# Side-chain edits in a minibinder against an AbiEi antitoxin

The target was the transcriptional regulator AbiEi, the antitoxin of a type IV toxin–antitoxin system from Coriobacteriia.

Target sequence: MTKYEDIFDIAADNHGLITSVQAREAGITNNELVQYAKRGRVTKVGHGLYQLTQWIPEQNDAYAWAVMSVGPSAVLYGESVIAMLGLAPTNPTRTFVATPRRCRRALPESLKVEWVNGIEPGAIYDGIPCQSAYDAILACKGKMLPERLLTAAETARKQGFISKQEFRSLKKELEGADASKTAE

Starting binder sequence: SNIIEAFFQEAMSTGDYAAVQKKAKDYLIQQAKELGLTSEEEQEQLRVLLYIVERLMKRTREIAEEHPDNSEESYQIKRSFFVENLAKLVARL

Nothing here was measured experimentally; all structures and effects on binding are computational predictions.

## Helix 3 of the binder

With V48N in place, the binder was predicted to underperform the parent, which at this stage was the starting sequence. The edit replaced a small, branched hydrophobic side chain in helix 3 with a polar amide. Neither sequence could be placed on the target with confidence, so no particular contact accounted for the loss. Asparagine is costly to bury and a poor helix former, and it may have been ill suited to a position that needed a nonpolar surface. Val48 was retained.

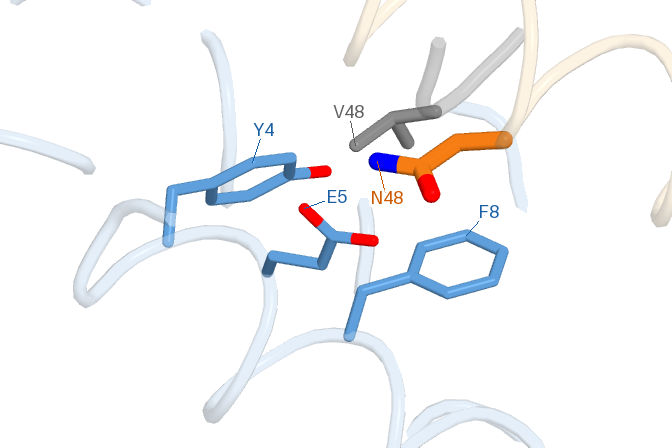
The V48N edit with target Tyr4, Glu5 and Phe8, showing the old side chain in gray, the new one in orange and target residues in blue. Dashes in these pictures mark polar contacts in a single prediction; only those that persist from model to model count as bonds in the text.

Given E40Y, the binder was expected to bind the target about as well as the parent did. The new Tyr40 rested against target Thr2, whereas the parent had no reliable binding mode for comparison. Trading a carboxylate for an aromatic ring thus produced a modelled contact with a target loop, but apparently one of little value. The edit was not carried forward.

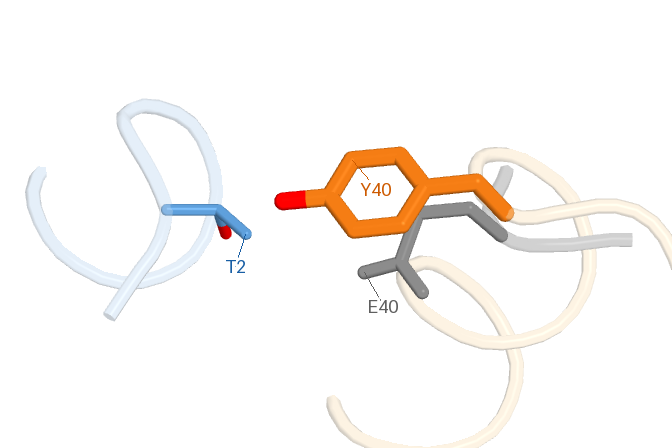
The E40Y edit, shown with target Thr2.

The next design examined I52R, which diminished predicted binding. A compact hydrophobic residue in helix 3 became a long, positively charged one, and the position of the binder was uncertain both before and after. A plausible reading, from chemistry alone, is that arginine could not supply the close nonpolar packing of isoleucine. Ile52 stayed.

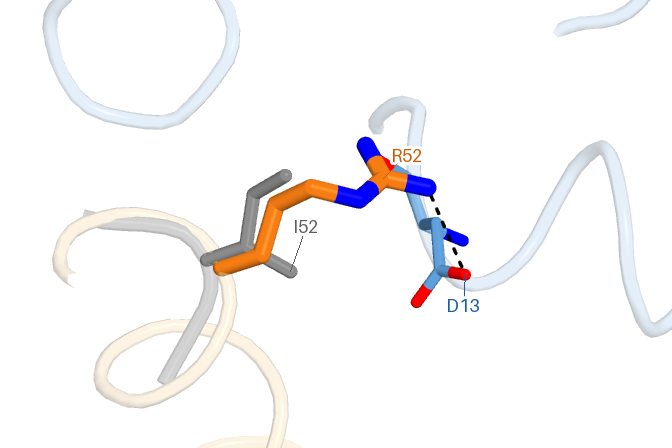
The I52R edit and target Asp13, with the old binder superimposed on the new pose.

When the binder took on Q45M, its engagement with the target was predicted to be roughly preserved. Methionine has about the reach of glutamine but carries a nonpolar thioether in place of the amide. This design, like the parent, lacked a well-defined complex, and added hydrophobicity at position 45 brought no evident benefit. The parent was unchanged.

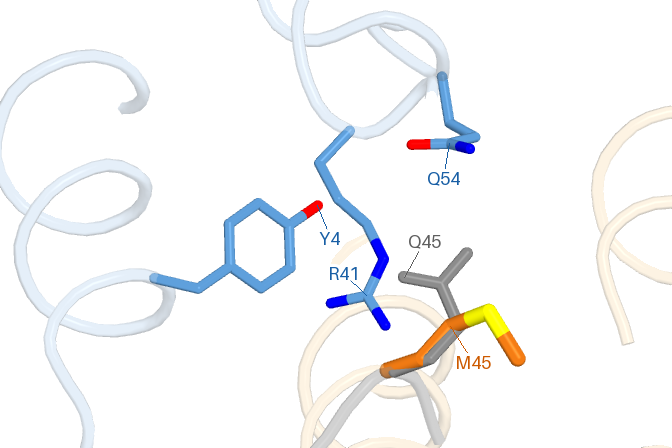
The Q45M edit, shown with target Tyr4, Arg41 and Gln54.

R55K left the design a weaker binder in the prediction. The edit kept the positive charge at this helix 3 position while exchanging a flat guanidinium group for a small ammonium group. No trustworthy contacts were available for either residue, but the result suggested that charge alone did not capture what binder Arg55 contributed. The edit was discarded.

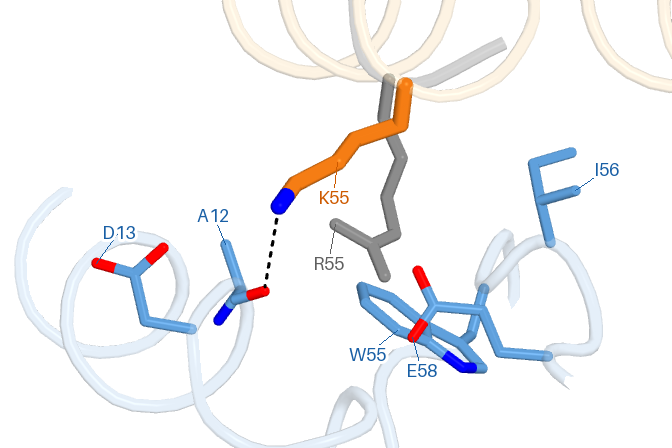
The R55K edit, shown with target Ala12, Asp13, Trp55, Ile56 and Glu58.

The Y51I variant showed essentially unchanged predicted binding. Its Ile51 lay against Phe8, on a helix of the target, while the contacts of the parent's Tyr51 could not be assigned. An aliphatic side chain is a reasonable partner for a phenyl ring, and the tie implied that neither the ring nor the hydroxyl of tyrosine was essential in this background. Tyr51 remained in the parent.

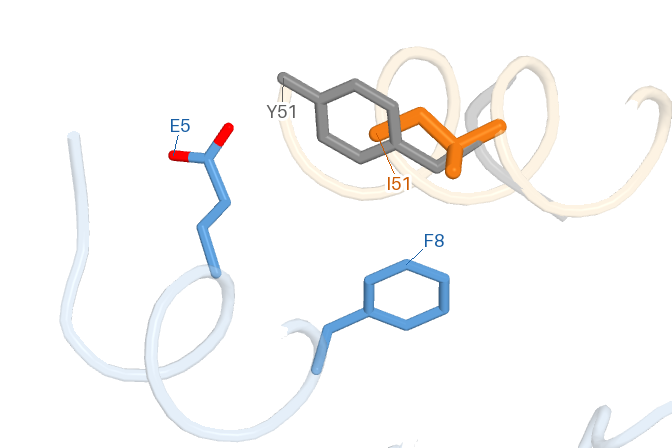
The Y51I edit, shown with target Glu5 and Phe8.

With E40T in place, the binder appeared to match the parent in computed binding. The small, neutral threonine did not yield a dependable arrangement of the two proteins. Glutamate, tyrosine and threonine differ widely in size and charge, so their similar outcomes suggested that little depended on binder position 40. Glu40 was kept.

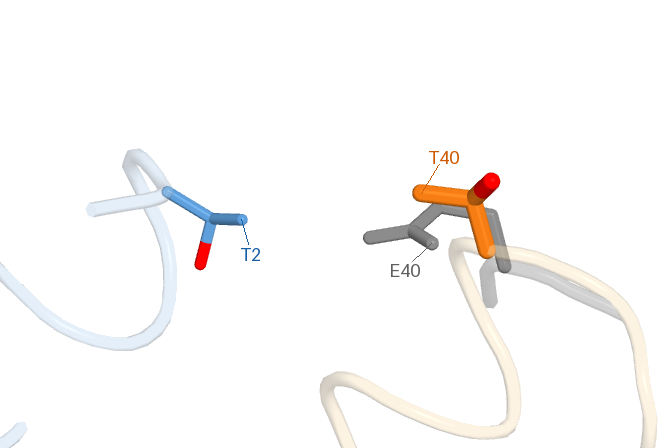
The E40T edit, shown with target Thr2.

Given R55H, the binder was predicted to bind much as the parent did. His55 sat against the target loop residues Trp55, Ile56 and Glu58 and formed a hydrogen bond to Glu58, though the parent offered no reliable contacts to set beside these. Histidine and arginine both carry planar groups that can pack and donate hydrogen bonds, which may explain why histidine was tolerated where lysine was not. The edit was not adopted.

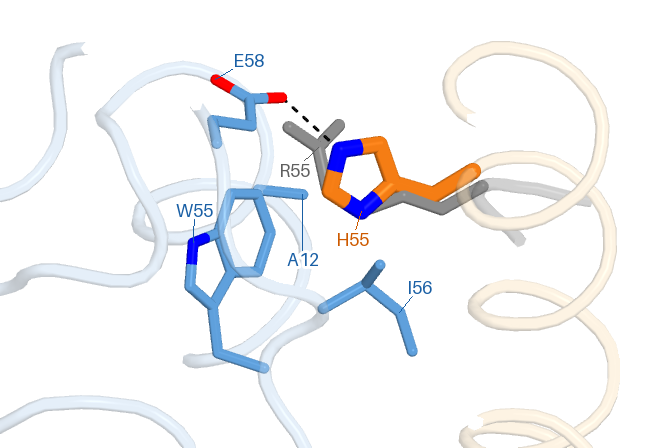
The R55H edit, shown with target Ala12, Trp55, Ile56 and Glu58.

## Helices 3 and 4 and the target loops

L89R was examined next, and modelled binding to the target was reduced by it. The edit put a charged side chain in place of a leucine in binder helix 4. Neither version docked convincingly, leaving the result without a structural explanation. The leucine may have provided nonpolar packing, within the binder or against the target, that arginine could not reproduce. Leu89 was retained.

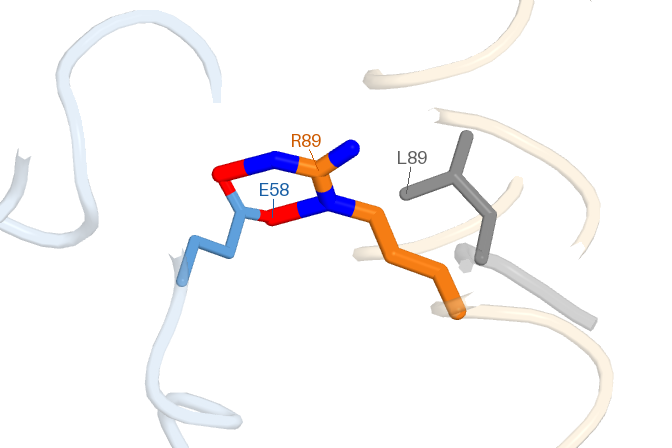
The L89R edit and target Glu58, with the old binder superimposed on the new pose.

When the binder took on Q45E, its predicted engagement with the target was greatly enhanced. The parent had no settled position on the target, whereas this design did, with Glu45 of helix 3 forming a salt bridge to the target loop residue Arg41. Glutamate is nearly identical to glutamine in shape, and neutral methionine had made no difference at the same site. The gain therefore most likely came from placing a negative charge opposite the arginine. This design became the parent.

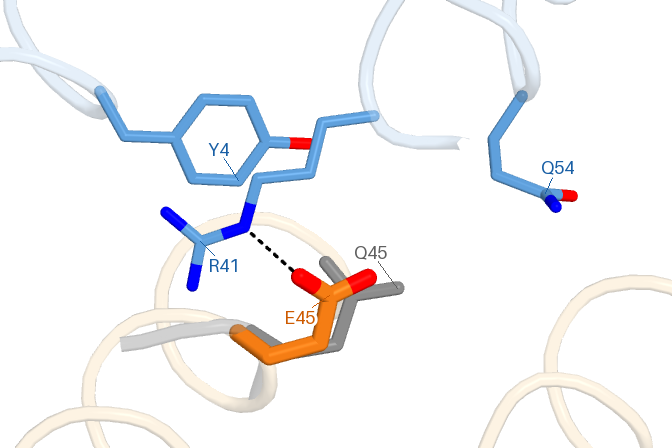
The Q45E edit, shown with target Tyr4, Arg41 and Gln54.

Adding R92A left the design a far stronger predicted binder. In the parent, Arg92 of helix 4 had hydrogen-bonded to the backbone of target Arg39 and Gly40 and leaned on Gly40. Ala92 instead packed against target Gln54 and made a backbone hydrogen bond to target Arg41. Contacts along helix 3 shifted as well. Binder Glu41 and Glu44 lost their salt bridges to target Arg41, binder Glu44 gained packing against target Glu5 and a hydrogen bond to its backbone, and binder Glu45 came against target Tyr4.

Removing a bulky cation from beside target Arg39 and Arg41 may have relieved both crowding and repulsion, allowing the helices to seat better despite the lost salt bridges. The Q45E/R92A design became the parent.

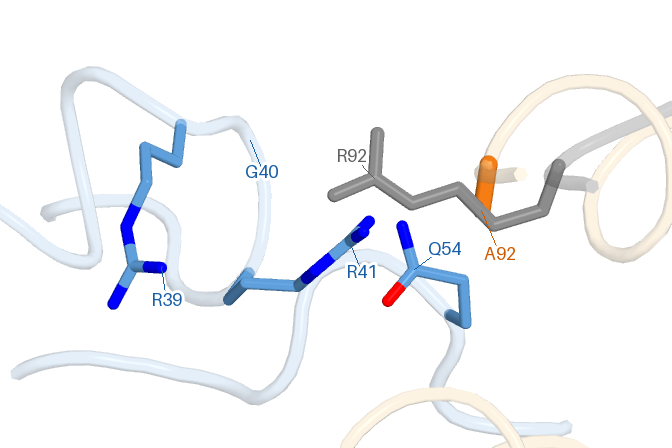
The R92A edit, shown with target Arg39, Gly40, Arg41 and Gln54.

The L49T variant showed much poorer predicted binding. Leu49 of helix 3 had packed against target Gln54, and the shorter Thr49 hydrogen-bonded to that residue instead. Elsewhere, binder Glu44 lost its hydrogen bonds to the backbone of target Tyr4 and Glu5, and binder Ala92 lost its backbone hydrogen bond to target Arg41. Although glutamine is polar, it seemed better served here by a hydrophobic neighbor, whose bulk may also have supported the seating of the whole binder. The edit was rejected.

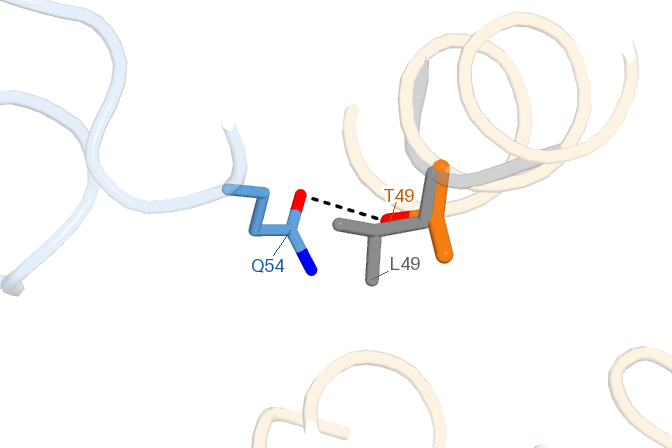
The L49T edit, shown with target Gln54.

With N85F in place, the binder was predicted to fall short of the parent. Asn85 of helix 4 had contacted target Ile56, and Phe85 kept that contact while extending to target Pro57. These contacts did not explain the decline, since a ring against nonpolar residues would ordinarily look favorable. The larger side chain may have fitted awkwardly beside the loop. Asn85 was kept.

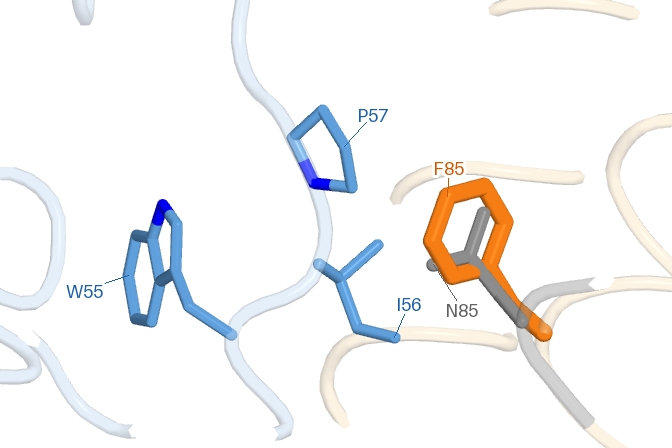
The N85F edit, shown with target Trp55, Ile56 and Pro57.

Given L89Q, the binder was expected to bind the target far worse. The packing of Leu89 against target Gln54 gave way to a hydrogen bond from Gln89. Binder Lys88 also gained packing and a backbone hydrogen bond with Gln54, but these did not compensate. As with L49T, a polar bond to this glutamine appeared to be a poor exchange for leucine packing, perhaps because polar groups must give up water to form it. Together with L89R, the result pointed to a need for a hydrophobic residue at position 89, and the parent was retained.

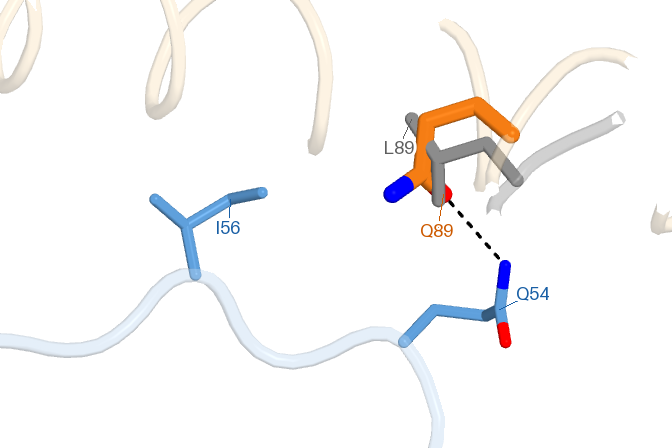
The L89Q edit, shown with target Gln54 and Ile56.

## Helix 3 and the target's N-terminal helix

E44G was then examined, and predicted binding was enhanced by it. Binder Glu44 had packed against target Thr2, Tyr4 and Glu5, with hydrogen bonds to Thr2 and to the backbone of Tyr4 and Glu5. It had also held its negative charge close to that of Glu5. Gly44 only grazed Thr2 and Glu5. Meanwhile, binder Glu41 gained packing and a hydrogen bond with target Tyr36, and binder Lys88 came into contact with target Gln54.

Relief of charge repulsion or crowding probably outweighed both the lost hydrogen bonds and the usual cost of glycine in a helix. The edit was carried forward, making E44G/Q45E/R92A the parent.

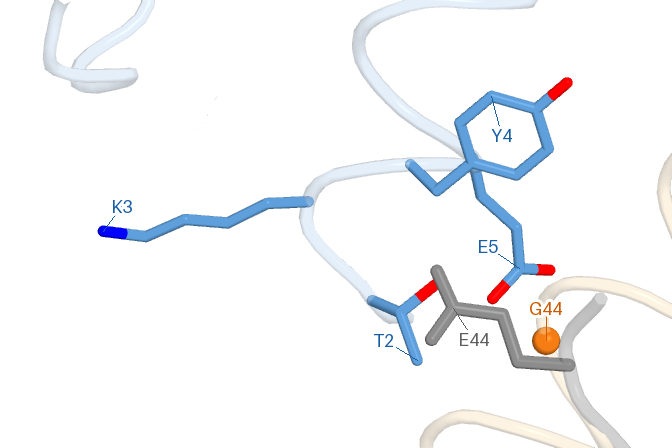
The E44G edit, shown with target Thr2, Lys3, Tyr4 and Glu5.

When the binder took on Y51R, its computed engagement with the target was about the same. Arg51 kept the packing against target Phe8 that Tyr51 had provided and added a salt bridge to target Asp9. The cost of desolvating and ordering a flexible arginine may have offset the new attraction. Tyrosine, isoleucine and arginine had each reached Phe8, suggesting that several kinds of side chain could do this job. The edit was not kept.

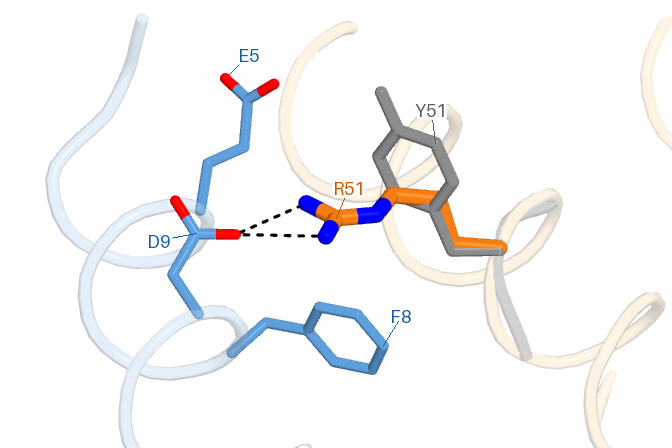
The Y51R edit, shown with target Glu5, Phe8 and Asp9.

## The interface as a whole

The best design of the series was E44G/Q45E/R92A. It had a confidently modelled interface and was predicted to bind far better than the starting binder.

Final binder sequence: SNIIEAFFQEAMSTGDYAAVQKKAKDYLIQQAKELGLTSEEEQGELRVLLYIVERLMKRTREIAEEHPDNSEESYQIKRSFFVENLAKLVAAL

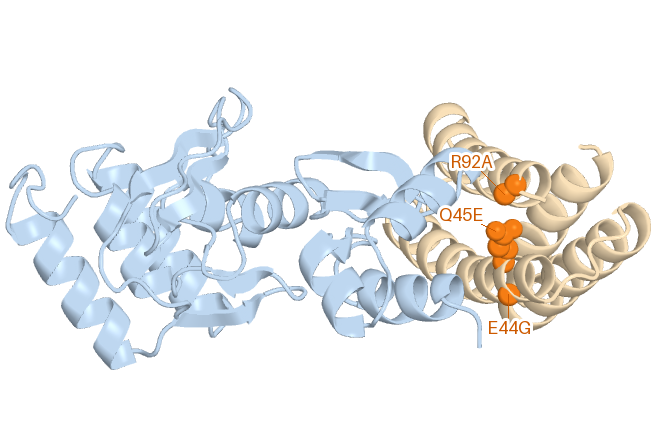
The whole final complex, with the target in pale blue, the binder in pale orange and the side chains that differ from the start as orange spheres.

The predictions favored a binder that laid a hydrophobic surface across the target's N-terminal helix and the loop bearing Gln54 and Ile56. In the final model, binder Val48 met target Tyr4, Glu5 and Phe8, and binder Ile52 spanned target Phe8, Gln54 and Ile56. Binder Leu49 and Leu89 packed against target Gln54. Every polar or charged replacement tried at these positions lowered predicted binding, even when it added a hydrogen bond. Target Ile56 was further covered by binder Leu56, Arg59 and Phe81, which were not varied, and by Asn85, which was preferred to phenylalanine.

Around this surface, the predictions favored complementary charges and room to approach. An acidic residue suited binder position 45, where glutamate paired with target Arg39 and Arg41. Binder Arg47 paired with target Glu5, and binder Arg55 lay against target Trp55 while pairing with Glu58. At binder position 55, a planar hydrogen-bond donor seemed preferable to lysine. Small residues were favored at binder positions 44 and 92, whereas positions 40 and 51 tolerated every replacement tried. The features to avoid, on these predictions, were a long acidic side chain beside target Glu5, a bulky basic one beside target Arg39 and Arg41, and polar substitutes for the leucines that packed against target Gln54.